A helical minibinder against the core-binding domain of XerC

The starting design is a 72-residue helical minibinder, and it has no settled way of sitting on its target: the modeled complex leaves its position uncertain. That target is the core-binding domain of the tyrosine recombinase XerC from Escherichia coli O1:K1 / APEC. All structures and effects on binding described here are computed estimates, and none has been tested by experiment.

Target sequence: TDLHTDVERYLRYLSVERQLSPITLLNYQRQLEAIIHFASENGLQSWQQCDVTMVRNFAVRSRRKGLGAASLALRLSALRSFFDWLV

Starting binder sequence: MTELERAERRYKRIAEASARILRRLRRKRRRGELTEEERAYMRRIQRRAYRALVALAEVIIRILDEEEEEEQ

The predicted pose of the binder on its target:
């Protein structure tokens, strides 16, 4: 999907241009894939469709599933960095 | 009004305004009428919308952290 394509481009950018370690890249991939999974279940087909409803619902659902606030912050921080690059 | 409610209202205003502008410019692009200045403007509008969404996410994270501290 367009969601996966944009993230794959971002991860390649981080690997090639920023030369982040494999462990760091894997962590970013895991964080962003969790968001993609949630977004796809809610019908999102492009990152331009991402809005406050999706972000709030992702955060609330993650807390209900037992994700701690620190772990959730890492996922949202990864999303923030991705969005800054995507523009 | 709470901090979360303020952040949500700010994001909503920016997102709605951005969506209206982007719809108009995308139609113009499809007609082949978009100038280079308008392309740059489109990028700025999209960046503003993403930045507002990120700002809201930061508020949500802070509120979740505060709730965890209170439960401890």
């Amino acid at each position: 999907t367009d969601l996966h394509t944009d993230v794959e481009r971002y991860l390649r950018y981080l690997s090639v241009e920023r030369q982040l370690s494999p462990i760091t890249l894997l962590n970013y991939q895991r964080q962003l894939e969790a968001i993609i999974h949630f977004a796809s279940e809610n019908g999102l087909q492009s990152w331009q469709q991402c809005d406050v409803t999706m972000v709030r619902n992702f955060a609330v659902r993650s807390r209900r599933k037992g994700l701690g606030a620190a772990s959730l912050a890492l996922r949202l921080s990864a999303l923030r960095s991705f969005f800054d690059w995507l523009v | 009004m709470t901090e979360l409610e303020r952040a949500e209202r700010r994001y909503k205003r920016i997102a709605e305004a951005s969506a209206r502008i982007l719809r108009r410019l995308r139609r113009k692009r499809r007609r082949g009428e978009l100038t280079e200045e308008e392309r740059a403007y489109m990028r700025r509008i999209q960046r503003r919308a993403y930045r507002a969404l990120v700002a809201l996410a930061e508020v949500i994270i802070r509120i979740l952290d505060e709730e965890e501290e209170e439960e401890q």

Each variant is made from the current lead, the best design so far. With Tyr50→Met and Val54→Tyr, both in its second helix, the binder is predicted to grip the target worse than the starting design does. One mutation trades an aromatic ring for a flexible chain, and the other puts a large ring in place of a small branched group. Neither design can be placed reliably, so contacts cannot explain the loss, and the pair is dropped.

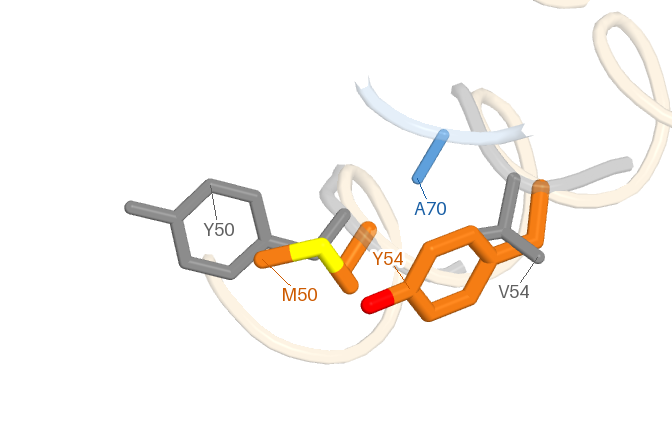
Tyr50→Met and Val54→Tyr with target Ala70, the old binder laid onto the new pose, with old side chains in gray, new ones in orange and the target residue in blue. The close-ups each come from a single predicted structure, whose polar contacts are dashed; the text follows the consensus of the predictions, so the two can differ.

Binding-wise, the variant with Tyr50→Val and Asp65→Ile is computed to be impaired. It loses a ring and a negative charge from the second helix and gains aliphatic side chains, but its position stays uncertain. Removal of Tyr50 is common to this variant and the previous one, although neither isolates it. The starting design stays.

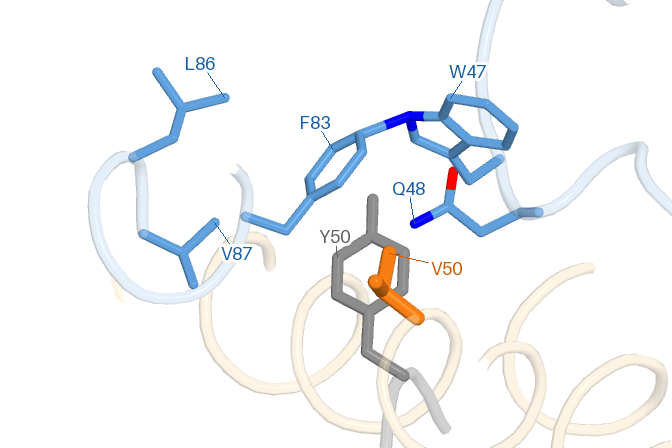
Tyr50→Val with target Trp47, Gln48, Phe83, Leu86 and Val87.

The Val54→Ile change seems to do little to predicted binding. Where the valine had no dependable contacts, the isoleucine, one carbon larger, is modeled against target Leu79, Arg80 and Phe83. That is a reasonable home for a hydrophobic side chain, but it brings no clear advantage here and is not kept.

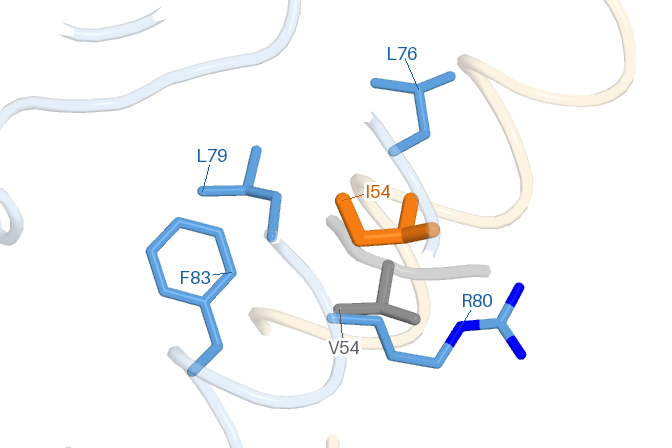
Val54→Ile with target Leu76, Leu79, Arg80 and Phe83.

Next is the binder carrying Glu58→Asp, which roughly matches the current lead in modeled binding. The mutation keeps the negative charge and shortens its reach by a methylene. The binder still finds no definite seat on the target, and Glu58 is retained.

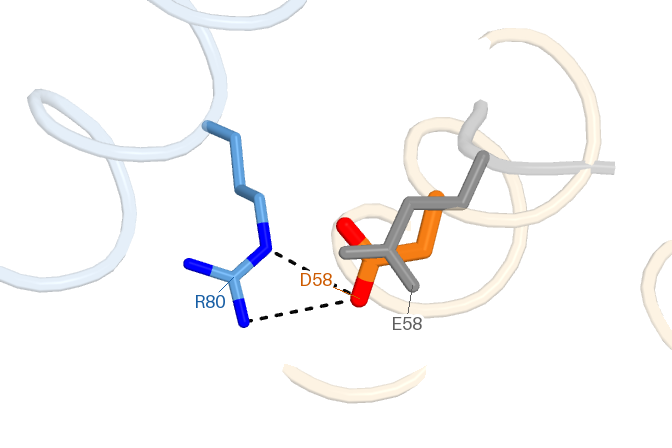
Glu58→Asp with target Arg80.

Leu64→Met, compared with the current lead, is predicted to leave affinity about where it is. A branched hydrophobic side chain becomes an unbranched one of similar volume, and the docking is as uncertain afterward as before. The starting design remains the lead.

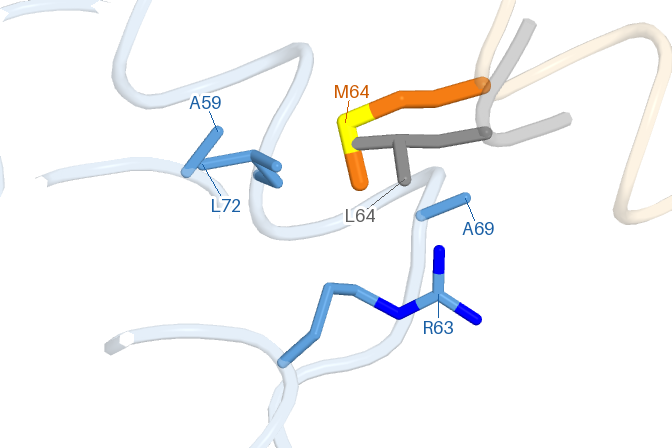
Leu64→Met with target Ala59, Arg63, Ala69 and Leu72.

With Ile60→Met, the binder is predicted to grip the target far better. It now takes up a well-defined position, with Met60 on its second helix resting against target Val55 and Leu76. Methionine is longer and more flexible than isoleucine and is not branched next to the backbone, so it plausibly adapts better to this hydrophobic patch. This variant becomes the current lead.

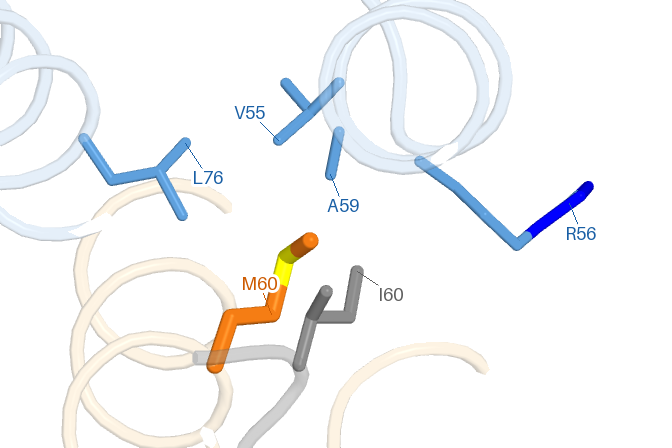
Ile60→Met with target Val55, Arg56, Ala59 and Leu76.

In predicted binding, the variant with Tyr50→Phe and Arg51→Gln is severely impaired. In the lead, binder Tyr50 lies among target Trp47, Phe83, Leu86 and Val87, while binder Arg51 leans on Val87, presumably through its long aliphatic stem. Once the hydroxyl is gone and the arginine is replaced by a shorter, neutral residue, the binder can no longer be placed reliably. This variant cannot divide the loss between the mutations, and both are discarded.

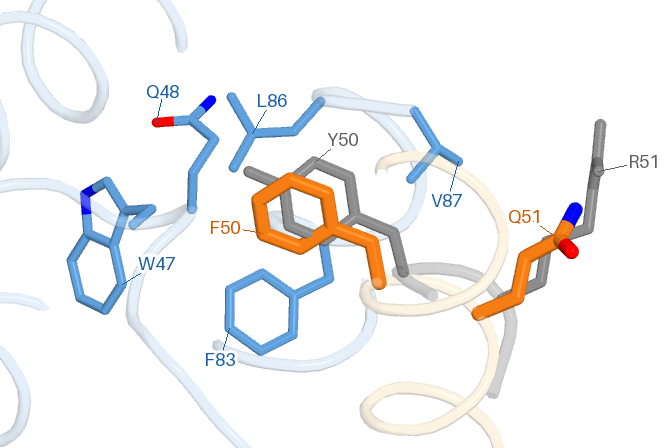
Tyr50→Phe and Arg51→Gln with target Trp47, Gln48, Phe83, Leu86 and Val87.

The Leu53→Arg change seems to hurt modeled binding badly. Binder Leu53, in the second helix, nestles against target Cys50, Asp51, Val52 and Phe83, and with arginine there the complex loses its defined arrangement. Target Asp51 might look like a partner for a positive charge, but the other neighbors are nonpolar, and the likely problem is a long, charged group forced into a site suited to leucine. Leu53 stays.

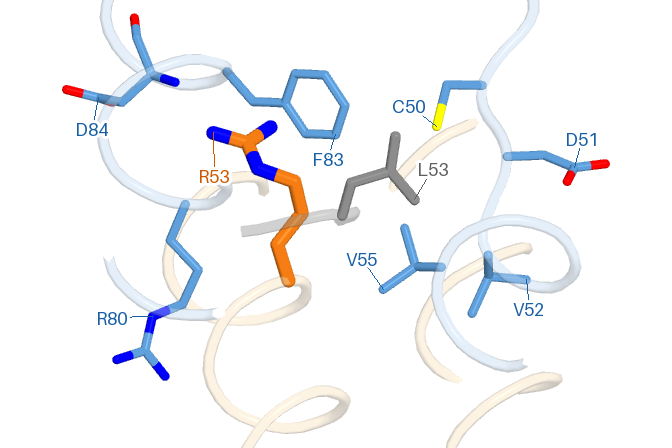
Leu53→Arg with target Cys50, Asp51, Val52, Val55, Arg80, Phe83 and Asp84.

The binder carrying Tyr50→Phe alone underperforms the current lead in computed binding. The ring keeps its contacts with target Trp47, Phe83, Leu86 and Val87 and adds Gln48. The losses appear on the binder's first helix, where Tyr11 gives up its hydrogen bond to the backbone of target Cys50 and its packing against Asp51 and Val52, although binder Glu8 gains packing against target Arg56. The Tyr50 hydroxyl may therefore help position the binder so that Tyr11 can engage, and the tyrosine is kept. The milder loss than in the double mutant suggests that Arg51→Gln adds damage in that pair.

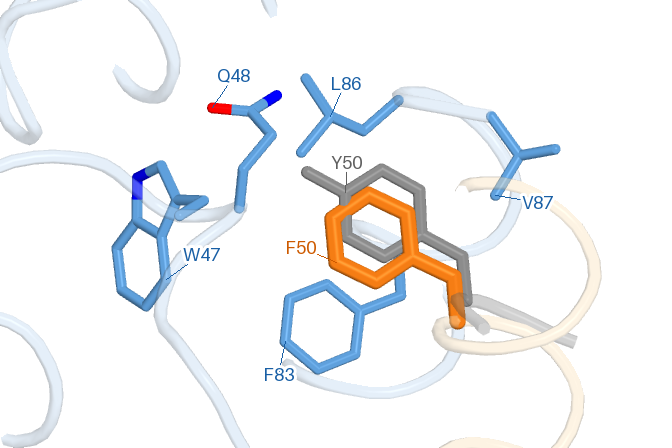
Tyr50→Phe with target Trp47, Gln48, Phe83, Leu86 and Val87.

Val54→Ile, now made in the lead that carries Met60, is predicted to enhance affinity greatly. Both side chains touch target Arg80, Phe83 and Asp84, and elsewhere binder Glu68 loses its packing against target Ala70, so the contacts do not account for the gain. The extra carbon may fill the same site more snugly. Since this mutation makes little difference in the starting design, its value appears to depend on the rest of the binder. Ile54 joins Met60 in the current lead.

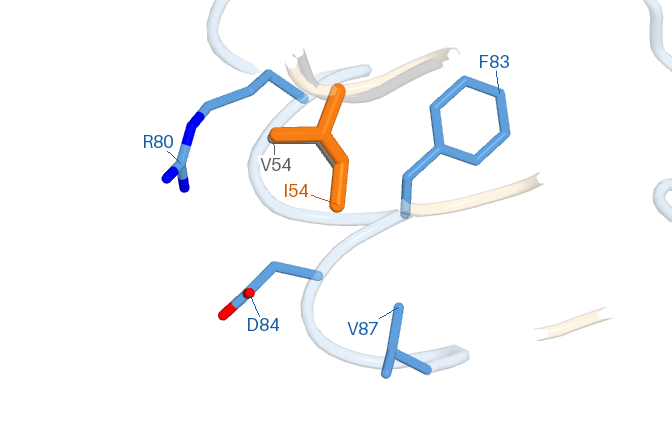
Val54→Ile with target Arg80, Phe83, Asp84 and Val87.

With Glu58→Tyr, the binder is expected to grip the target about as well as before. Glu58 lies against target Arg80 and forms a salt bridge with it, whereas the tyrosine rests on target Leu76 and the whole binder shifts. Binder Arg26 and Tyr50 gain hydrogen bonds to the target backbone at Gln48 and Trp47, respectively. Against that, binder Glu8 loses its salt bridge to target Arg56, binder Tyr11 loses its hold on target Cys50 and Asp51, and binder Arg51 comes close to the like charge of target Arg80. The gains and losses seem to cancel, and Glu58 is retained.

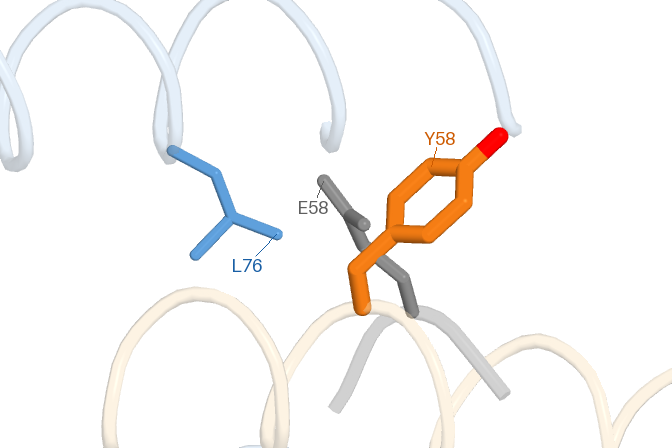
Glu58→Tyr with target Leu76, the old binder laid onto the new pose.

Binding-wise, the variant with Ala49→Leu and Glu68→Tyr is predicted to be slightly improved. Binder position 49 makes no persistent contact with the target as either residue. Near the end of the second helix, Glu68 only grazes target Ala69 and Ala70, while Tyr68 settles against Ala70. A ring probably suits that small nonpolar surface better than a carboxylate does, but an indirect contribution from Leu49 cannot be excluded. Both mutations are carried forward.

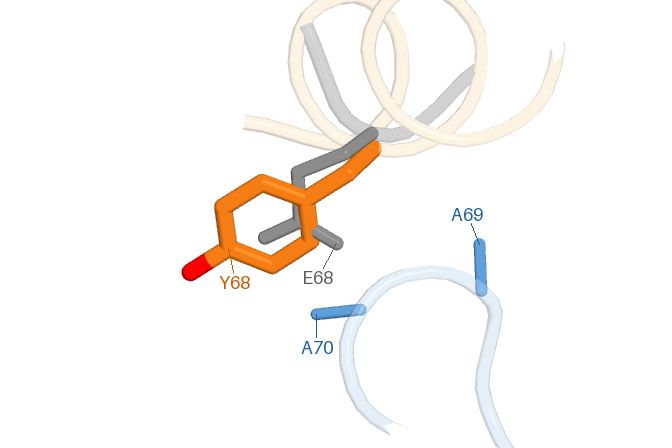
Glu68→Tyr with target Ala69 and Ala70.

The combined change of Leu53→Asn and Glu67→Met seems to hurt predicted binding severely. It puts a small polar amide where leucine meets target Cys50, Asp51, Val52 and Phe83. It also removes a glutamate that forms a salt bridge with target Arg63 and touches Ala69. The resulting binder has no trustworthy placement. Either mutation could be responsible, though the result agrees with Leu53→Arg in suggesting that position 53 prefers a nonpolar residue. Neither is kept.

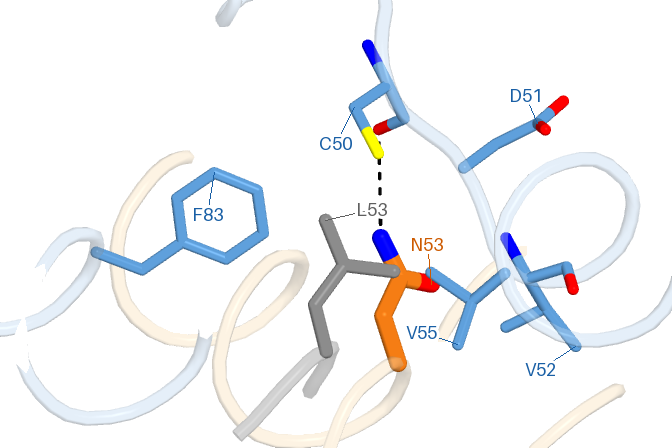
Leu53→Asn with target Cys50, Asp51, Val52, Val55 and Phe83.

The binder carrying the reversion Ile54→Val roughly matches the current lead in modeled binding. Valine touches target Arg80, Phe83 and Asp84, just as isoleucine does. The contacts do not explain why undoing a large predicted gain costs so little. Leu49 and Tyr68 are now present and may alter the balance, so the advantage of isoleucine is best regarded as conditional. The lead keeps Ile54.

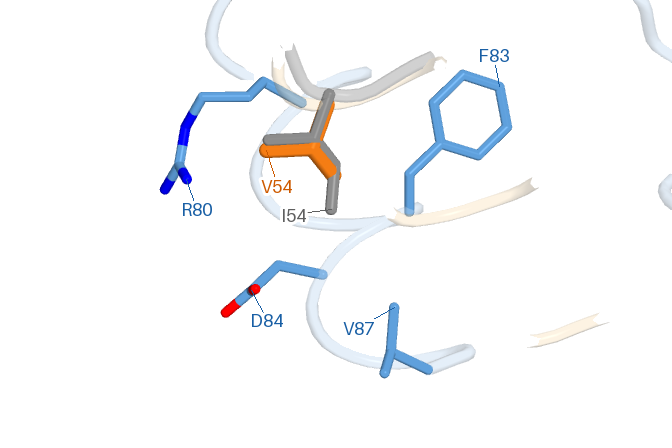
Ile54→Val with target Arg80, Phe83, Asp84 and Val87.

The best design overall carries Ala49→Leu, Val54→Ile, Ile60→Met and Glu68→Tyr. It is predicted to bind far better than the starting design, and its interface is modeled with confidence.

Final binder sequence: MTELERAERRYKRIAEASARILRRLRRKRRRGELTEEERAYMRRIQRRLYRALIALAEVMIRILDEEYEEEQ

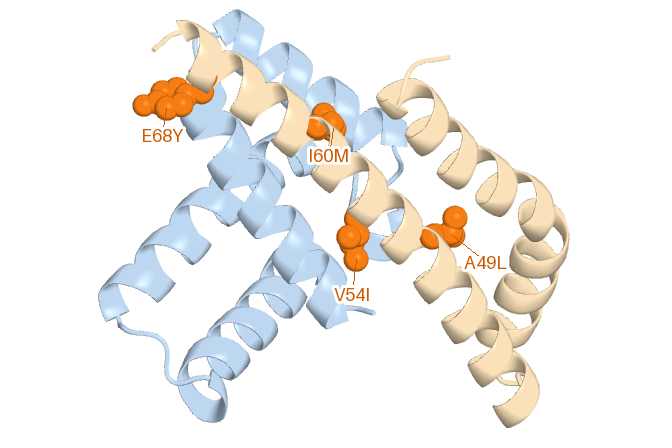
The whole final complex, with the target in pale blue, the binder in pale orange and the side chains that differ from the start as orange spheres.

What the predictions favor against this target is a hydrophobic stripe along the binder's second helix. Methionine at position 60, against target Val55 and Leu76, is the clearest single improvement. Leucine is favored at 53, beside target Val52 and Phe83, and tyrosine with its hydroxyl at 50, beside target Phe83 and Leu86. Position 54 suits a branched aliphatic residue, with isoleucine matching or beating valine depending on the background. Binder Leu56, Ala57, Ile61 and Leu64 continue the stripe over target Val55, Arg80, Leu76 and Leu72, respectively, and Tyr68 may add a little at target Ala70.

Around that stripe, the models place acidic binder residues opposite target arginines: Glu8 with Arg56, Glu58 with Arg80 and Glu67 with Arg63, although Glu58 can give way to tyrosine at little predicted cost. Binder Tyr11 ties the first helix to the backbone of target Cys50, and the long side chains of binder Arg47 and Arg51 cover target Val87. The predictions argue against charged or polar residues at position 53 and against replacing Tyr50, especially together with Arg51. They also favor judging each mutation in the design that will carry it, since the same small change can matter greatly in one background and hardly at all in another.